A nanobody against an actinomycete polyketide cyclase family protein

A tryptophan on one of the target's helices is the most distinctive residue of this site, offering a broad ring for packing and a ring NH for hydrogen bonding. The target is an actinomycete protein of the polyketide cyclase / dehydrase and lipid transport family, and the binder is a nanobody. All structures and outcomes here are predictions from a structural model, plausible but untested by experiment.

Target sequence: MSLVCCKDGSLLGTAETIADVPFDRVRALLTSAGAPTLLGVSGRTTGLTIGVEPEQSMLWVHGGYWYQGEDLFIAQGPHDSDRTQVVYRIRNISGQPDLLIRLWQRSILKGQQHQLEQYAAELAQRL

Starting nanobody, numbered sequentially along the chain: QVQLQESGGGLVQPGGSLRLSCAASGRTISDYDMSWFRQAPGKEREFVAVASRGSIFTFYADSVQGRFTVSRDDAKNTVYLQMNSLKPEDTAVYYCAIEVPVPFLFSVFYWGQGTQVTVSS

A model of the two together, with the target as the first chain:
């Protein structure tokens, strides 16, 4: 189990979509050193803190002073499904009031559904 | 690509003051929140202060509230951290950071190389 703990922050936003990627492939990455590749480019660009909660099929990231991003991967469909549901949640870990963060980071928070859909398409091409 | 260069660190006695500077190049900082973080030996990097874009607000970690002041001069593409009433526990490498939005992560932080601050009697 991880020594790094998810922070218990209030929910600022959520999005969900379906990726044309088999869940078994996603789970294999989540349980390996390759888990950051599920984020695409973020694991290499800066000093982001990244963690995995394998029992929840979740990957999380701490970005700067204010947010925890969580990617939950859920098997989609019946036996032999080739698809994975991706649920994204963003939590306030800044110690500042949610209202202030929602106002200040409004443009980032507003774009999450579209960005998750782009991510799912890219993931399907990559995996 | 953005590059951040911190300066102004050094050795100071408890109760003393230092002013750190962070010069940015490759990107104009006016549209971005600018932050200071610090990392003491054997510890995780921790948030110190943020100066919002447009100079609308500042936030500080509880441990530095009332002693540190962050400011920015967008015309000079530079961010400052005025540190007063310094304590030994403020000893750390101080990093400047720029928050740049990217897909999937809300934002990515680009870090400077850091400047050492040592508070010792």
């Amino acid at each position: 189990m991880s020594l790094v703990c998810c922070k218990d922050g209030s929910l600022l936003g959520t999005a969900e979509t379906i990726a044309d990627v088999p869940f078994d492939r996603v789970r294999a990455l989540l349980t390996s050193a390759g888990a950051p590749t599920l984020l695409g480019v973020s694991g290499r660009t800066t000093g982001l803190t990244i963690g995995v909660e394998p029992e929840q099929s979740m990957l999380w990231v701490h970005g700067g002073y204010w947010y925890q991003g969580e990617d939950l991967f859920i098997a989609q469909g019946p036996h032999d499904s080739d698809r994975t549901q991706v649920v994204y949640r963003i939590r306030n870990i800044s110690g500042q009031p949610d209202l202030l963060i929602r106002l200040w980071q409004r443009s980032i928070l507003k774009g999450q559904q579209h960005q998750l859909e782009q991510y799912a398409a890219e993931l399907a091409q990559r995996l | 690509q953005v590059q951040l260069q911190e300066s102004g660190g050094g050795l100071v006695q408890p109760g003393g003051s230092l002013r750190l500077s962070c010069a940015a190049s490759g990107r104009t900082i006016s549209d971005y929140d600018m932050s200071w973080f610090r990392q003491a030996p054997g510890k995780e990097r921790e948030f110190v202060a943020v100066a919002s874009r447009g100079s609308i607000f500042t936030f500080y970690a509880d441990s530095v509230q009332g002693r540190f002041t962050v400011s920015r001069d967008d015309a000079k593409n530079t961010v400052y951290l005025q540190m007063n009433s310094l304590k030994p526990e403020d000893t750390a490498v101080y990093y400047c950071a720029i928050e740049v939005p990217v897909p999937f992560l809300f934002s990515v932080f680009y870090w400077g190389q850091g400047t050492q601050v040592t508070v010792s009697s």

At the start, that tryptophan, Trp104, is surrounded by the binder's Asp33 in CDR1 and by CDR2. CDR3 reaches the target's loops around Thr46 and Gly64, strand residues Tyr67 and Tyr88, and the helix bearing Tyr119. Each mutant is compared with the parent sequence, meaning the best design so far.

The first mutant combines P103R, F104G and L105F in CDR3 and is predicted to leave binding about the same. Arg103 forms a salt bridge with target Glu122, and Phe105 settles against target Asp71, Tyr88, Leu116 and Tyr119, whereas leucine has no stable partner. Gly104 trades ring packing for a backbone hydrogen bond to target Gln115. Gains and losses may cancel, and the swaps are not kept.

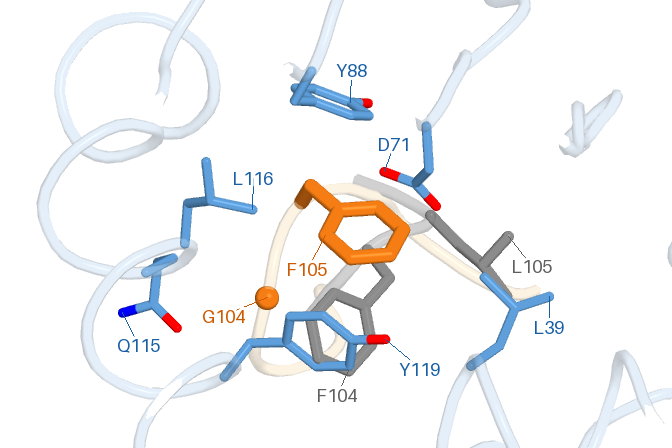
L105F and F104G near target Tyr88, Gln115 and Tyr119, with old side chains gray, new ones orange and target residues blue. Throughout, dashed lines are the polar contacts of just the one model drawn; a bond that most other predictions lack is treated as absent in the text.

F106Y also makes little difference to predicted binding. The binder's ring stays against target Tyr88 and exchanges contact with Tyr67 for Gly69. Its added hydroxyl finds no hydrogen-bond partner on the target in this setting.

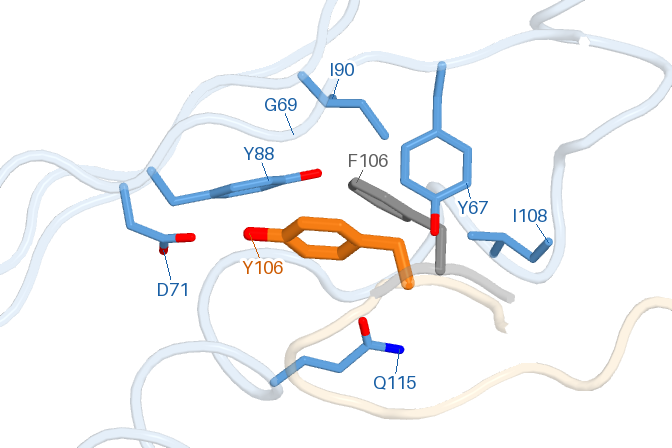
F106Y beside target Tyr67, Gly69 and Tyr88.

F57V, in CDR2, is predicted to strengthen binding. Phenylalanine touches only target Trp104, while valine also meets Leu100, and the binder's Phe104 gains contact with target Glu122. A compact, branched side chain may fit this hydrophobic helix face more easily than a ring. This mutant becomes the parent sequence.

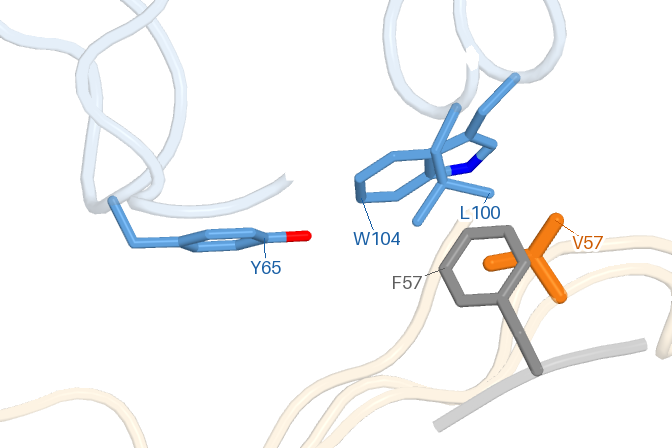
F57V with target Tyr65, Leu100 and Trp104.

With F104Y, modelled binding is essentially unchanged. The binder's Phe104 lies along target Gln118, Tyr119 and Glu122. Tyrosine loses Gln118 but adds a hydrogen bond to Glu122, which may do little more than replace bonds that both groups could make with water.

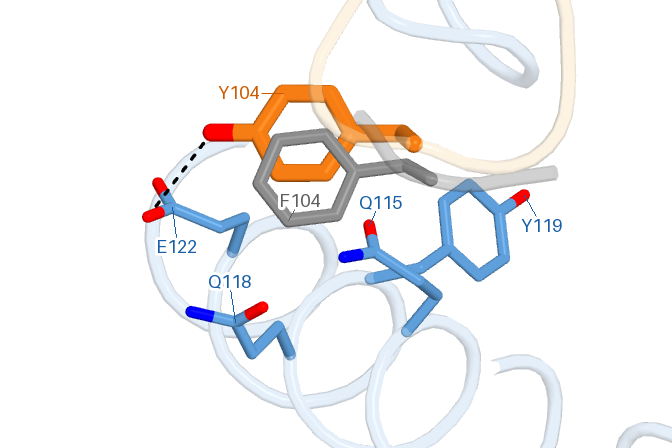
F104Y against target Gln118, Tyr119 and Glu122.

E99Y, at the base of CDR3, is predicted to weaken binding greatly. Glu99 hydrogen-bonds to target Trp66, and with tyrosine in its place the nanobody has no reliable bound arrangement. Loss of the carboxylate acceptor, the bulk of the ring, or both could be responsible.

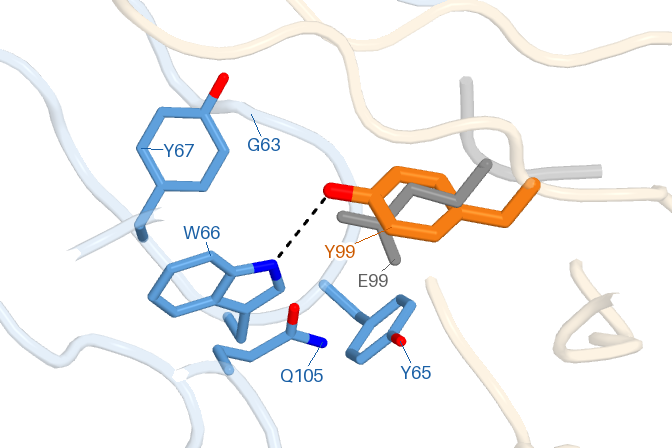
E99Y near target Trp66 and Gln105.

F104L leaves predicted binding roughly level. Leucine retains the contact with target Tyr119 while giving up Gln118 and Glu122. Together with the tyrosine mutant, this suggests that binder position 104 is tolerant and does not need an aromatic ring. The parent sequence keeps phenylalanine.

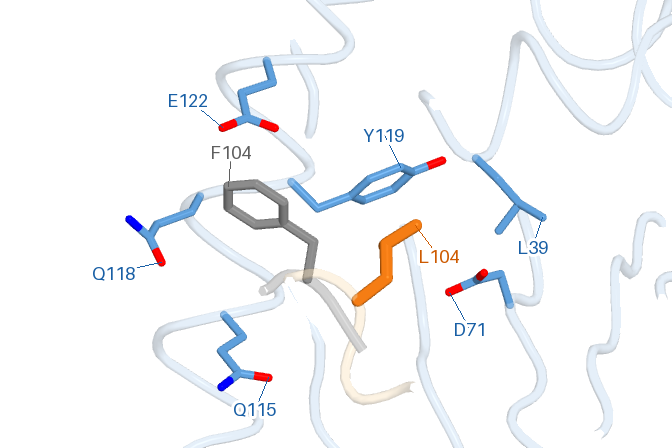
F104L beside target Gln118, Tyr119 and Glu122.

Combining F104L with S107D and F109W is predicted to weaken binding. In the parent sequence, the backbones of Ser107 and Phe109 bond to target Tyr67 and Thr46, and the Phe109 ring covers target Gly63 to Tyr65. The mutant's placement is too uncertain to interpret. Since F104L alone is tolerated, suspicion falls on the new charge or the larger ring.

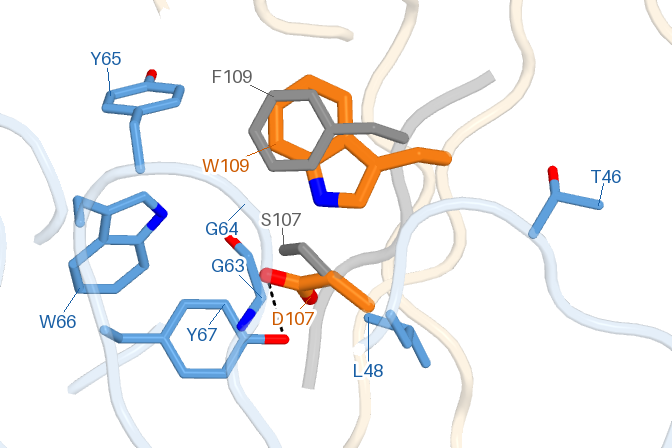
F109W and S107D near target Thr46, Gly64 and Tyr67.

L105G is expected to weaken binding sharply. In the current parent sequence, Leu105 rests on target Tyr88 and Leu116, and its backbone hydrogen-bonds to Tyr88. The glycine mutant yields no dependable complex, perhaps because it removes that packing and loosens CDR3.

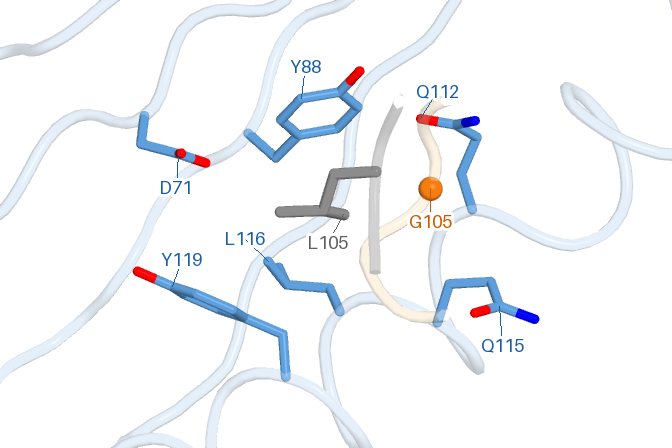
L105G with target Tyr88, Leu116 and Tyr119.

A large predicted weakening also follows L105N, again without a trustworthy bound structure. Asparagine is close to leucine in size but polar, so the flexibility of glycine cannot explain both results. Target Tyr88 and Leu116 seem to favor a side chain with substantial nonpolar surface.

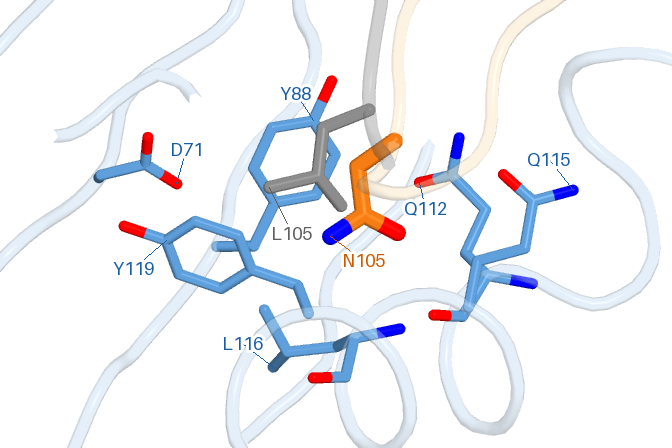
L105N with target Asp71, Tyr88 and Leu116.

F109Y is predicted to weaken binding. Tyrosine adds hydrogen bonding, including to the backbone of target Tyr65, but its packing moves from Gly63, Gly64 and Tyr65 to Gly47 and Gly64. The binder's Val57 also loses target Leu100. Satisfying the hydroxyl may pull the ring from a better seat, so an extra hydrogen bond need not be a net gain.

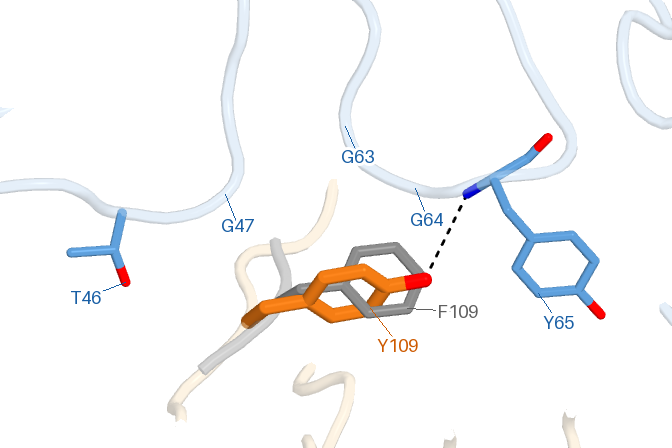
F109Y among target Thr46, Gly47, Gly64 and Tyr65.

In CDR1, D33L is predicted to weaken binding severely. Asp33 touches target Trp104 and hydrogen-bonds to both it and Gln105. A leucine side chain cannot make those bonds, and the mutant cannot be placed with confidence. This edge of the tryptophan site apparently calls for a polar partner.

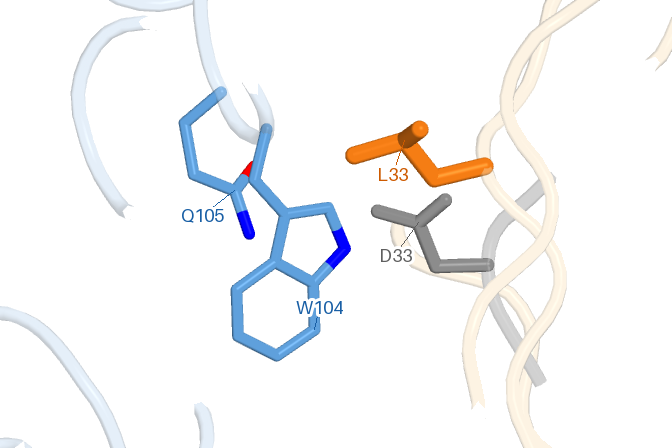
D33L beside target Trp104 and Gln105.

Together, L105R, F106Y and S107Y are predicted to strengthen binding greatly. Arg105 preserves leucine's contacts with target Tyr88 and Leu116, adds Gln115 and Tyr119, and forms a salt bridge with Asp71. Unlike asparagine, arginine has a long hydrocarbon stem that can pack while its tip pairs with a charge. Tyr106 also bonds to Asp71 and lies among target Leu39, Leu48 and Val61, while Tyr107 reaches target Ile108 and Gln115.

The nanobody shifts as well, bringing its Ser35 and Phe47 onto target Trp104 as Ser52 leaves it. The pairing with Asp71 is an attractive explanation, but no single swap can take the credit, and F106Y alone is neutral in the starting design. All three enter the parent sequence.

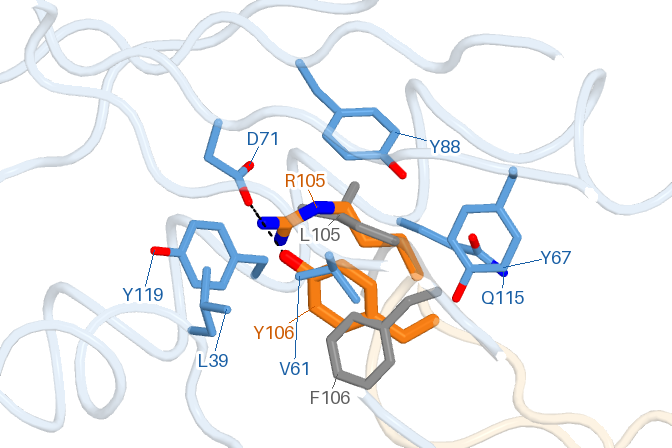
L105R and F106Y with target Leu39, Val61, Asp71 and Tyr88.

The pair S35K and V50L is computed to weaken binding by a wide margin. The binder's Ser35 and Val50 both touch target Trp104, and enlarging them leaves no credible complex. Crowding of the tryptophan or burial of the lysine charge could account for this.

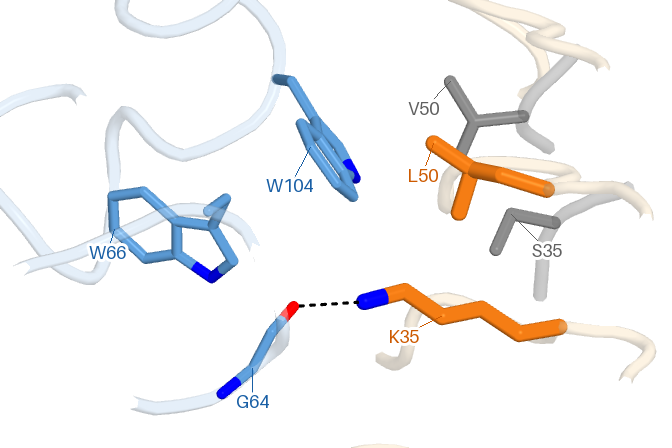
S35K and V50L near target Trp66 and Trp104.

A mutant carrying I56Q, R105H and Y106I is predicted to weaken binding. Binder position 56 has little contact before or after. His105 keeps arginine's packing partners but replaces the salt bridge to target Asp71 with a hydrogen bond, and Ile106 keeps its hydrophobic neighbors but cannot bond to Asp71. Poorer pairing with that aspartate is a plausible cause, although the binder's Asp33 also loses its bond to target Trp104.

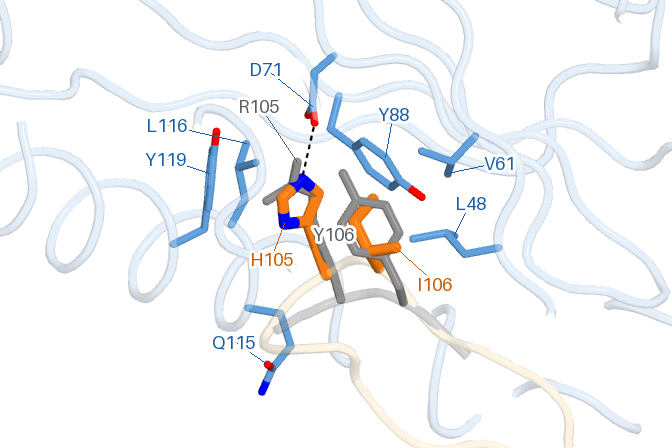
R105H and Y106I with target Leu48, Val61, Asp71 and Tyr88.

F59L with Y107S is predicted to strengthen binding. Leu59 in CDR2 retains target Leu103 and Trp104 and adds Leu100. Restoring Ser107 gives up target Ile108 and Gln115 but preserves the backbone bond to Tyr67, suggesting that the tyrosine is dispensable. Framework residues Phe37 and Phe47 gain target Trp104 and Leu100 respectively, so the nanobody may sit more snugly on that helix. Either swap could be responsible, and both are carried forward.

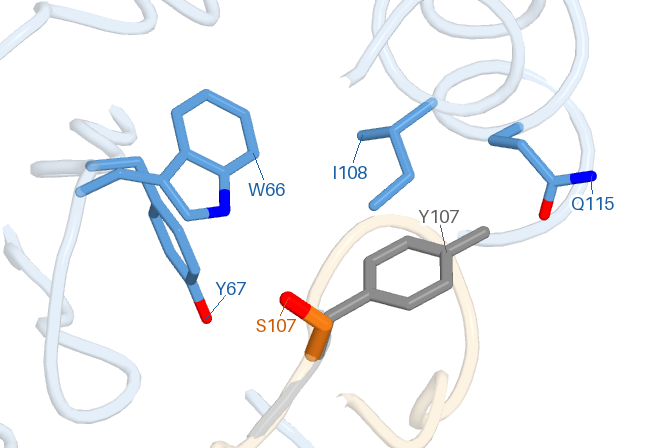
Y107S beside target Tyr67, Ile108 and Gln115.

E99Y paired with F109Q is expected to weaken binding drastically. Glu99 now bonds to target Trp66 and Gln105, while Phe109 spans target Gly64 to Trp66 and Trp104. No reliable complex emerges for the mutant. E99Y is already damaging alone in an earlier parent sequence, so the cost of the glutamine remains unknown.

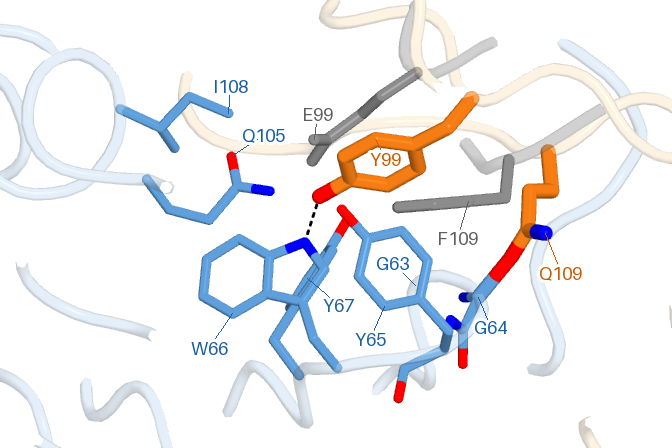
F109Q and E99Y near target Gly64, Tyr65, Trp66 and Gln105.

R105Q and Y110Q together are predicted to weaken binding greatly. The binder's Gln105 still hydrogen-bonds to target Asp71 and touches Tyr88, but the salt bridge and the contacts with Leu116 and Tyr119 are gone. Gln110 loses tyrosine's bond to the backbone of target Thr46. The nanobody also slides, taking Ser35 and Phe37 off target Trp104, so the damage may be spread across the interface.

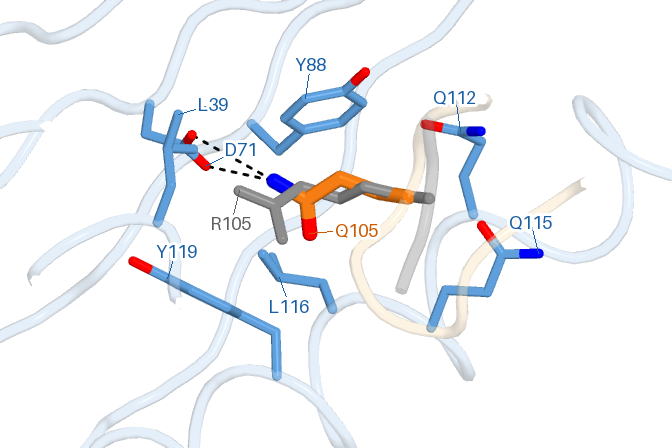
R105Q with target Asp71, Tyr88, Leu116 and Tyr119.

The swaps V50I, R105H and Y106V bring a large predicted weakening of binding. Ile50 stays on target Trp104, but the nanobody sits differently. His105 offers target Asp71 a hydrogen bond instead of a salt bridge, and Val106 touches only target Val41, losing tyrosine's packing partners and its bond to Asp71. This resembles the earlier histidine mutant, though the three effects cannot be separated.

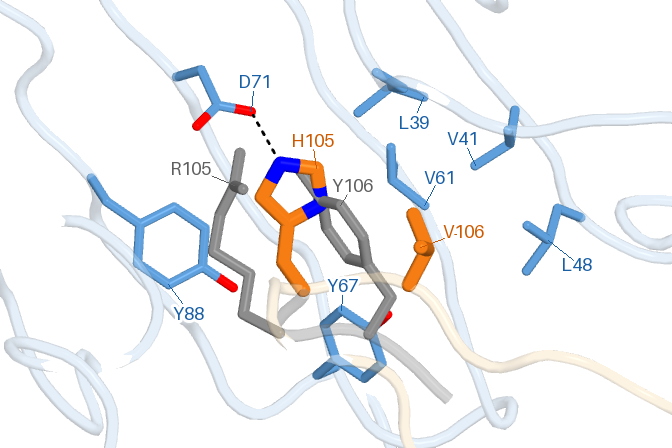
R105H and Y106V near target Leu39, Val41, Asp71 and Tyr88.

The best design carries F57V, F59L, L105R and F106Y, and is predicted to bind far more strongly than the starting nanobody, with a confidently modelled interface.

Final sequence: QVQLQESGGGLVQPGGSLRLSCAASGRTISDYDMSWFRQAPGKEREFVAVASRGSIVTLYADSVQGRFTVSRDDAKNTVYLQMNSLKPEDTAVYYCAIEVPVPFRYSVFYWGQGTQVTVSS

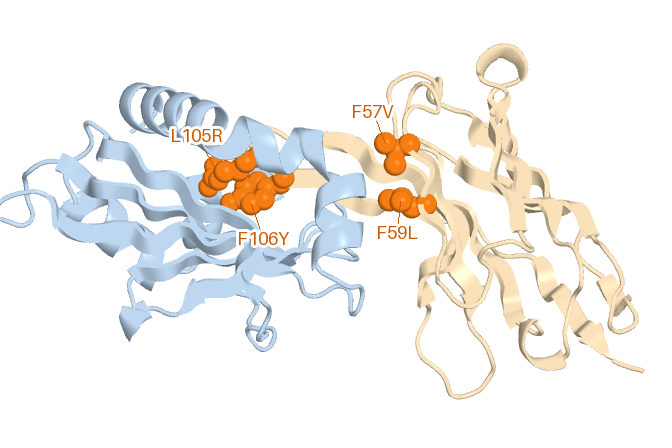
The whole final complex, with the target pale blue, the binder pale orange and the side chains that differ from the start as orange spheres.

The predictions favor a binder that encloses target Trp104 and pairs with target Asp71. Around the tryptophan, they favor hydrogen-bonding Asp33, small Ser35 and Val50, and the framework rings Phe37 and Phe47. Aliphatic side chains at binder positions 57 and 59 accompany gains, although Val57 has no steady contact in the final complex. At the aspartate, the favored pair is Arg105 and Tyr106, each combining a polar tip with a body that packs against the target. Glu99 supplies an acceptor for target Trp66 and Gln105, Phe109 lays a plain ring on the target's Gly64 loop, and Ser107 holds target Tyr67 through its backbone. Binder position 104 appears more forgiving, accepting phenylalanine, tyrosine or leucine.

The predictions disfavor leucine at binder position 33, tyrosine at 99 or 109, and glycine or a short polar side chain at 105. On the less direct evidence of combined swaps, they also disfavor enlarging positions 35 and 50 together, or replacing Arg105 and Tyr106 with shorter residues that engage target Asp71 less fully.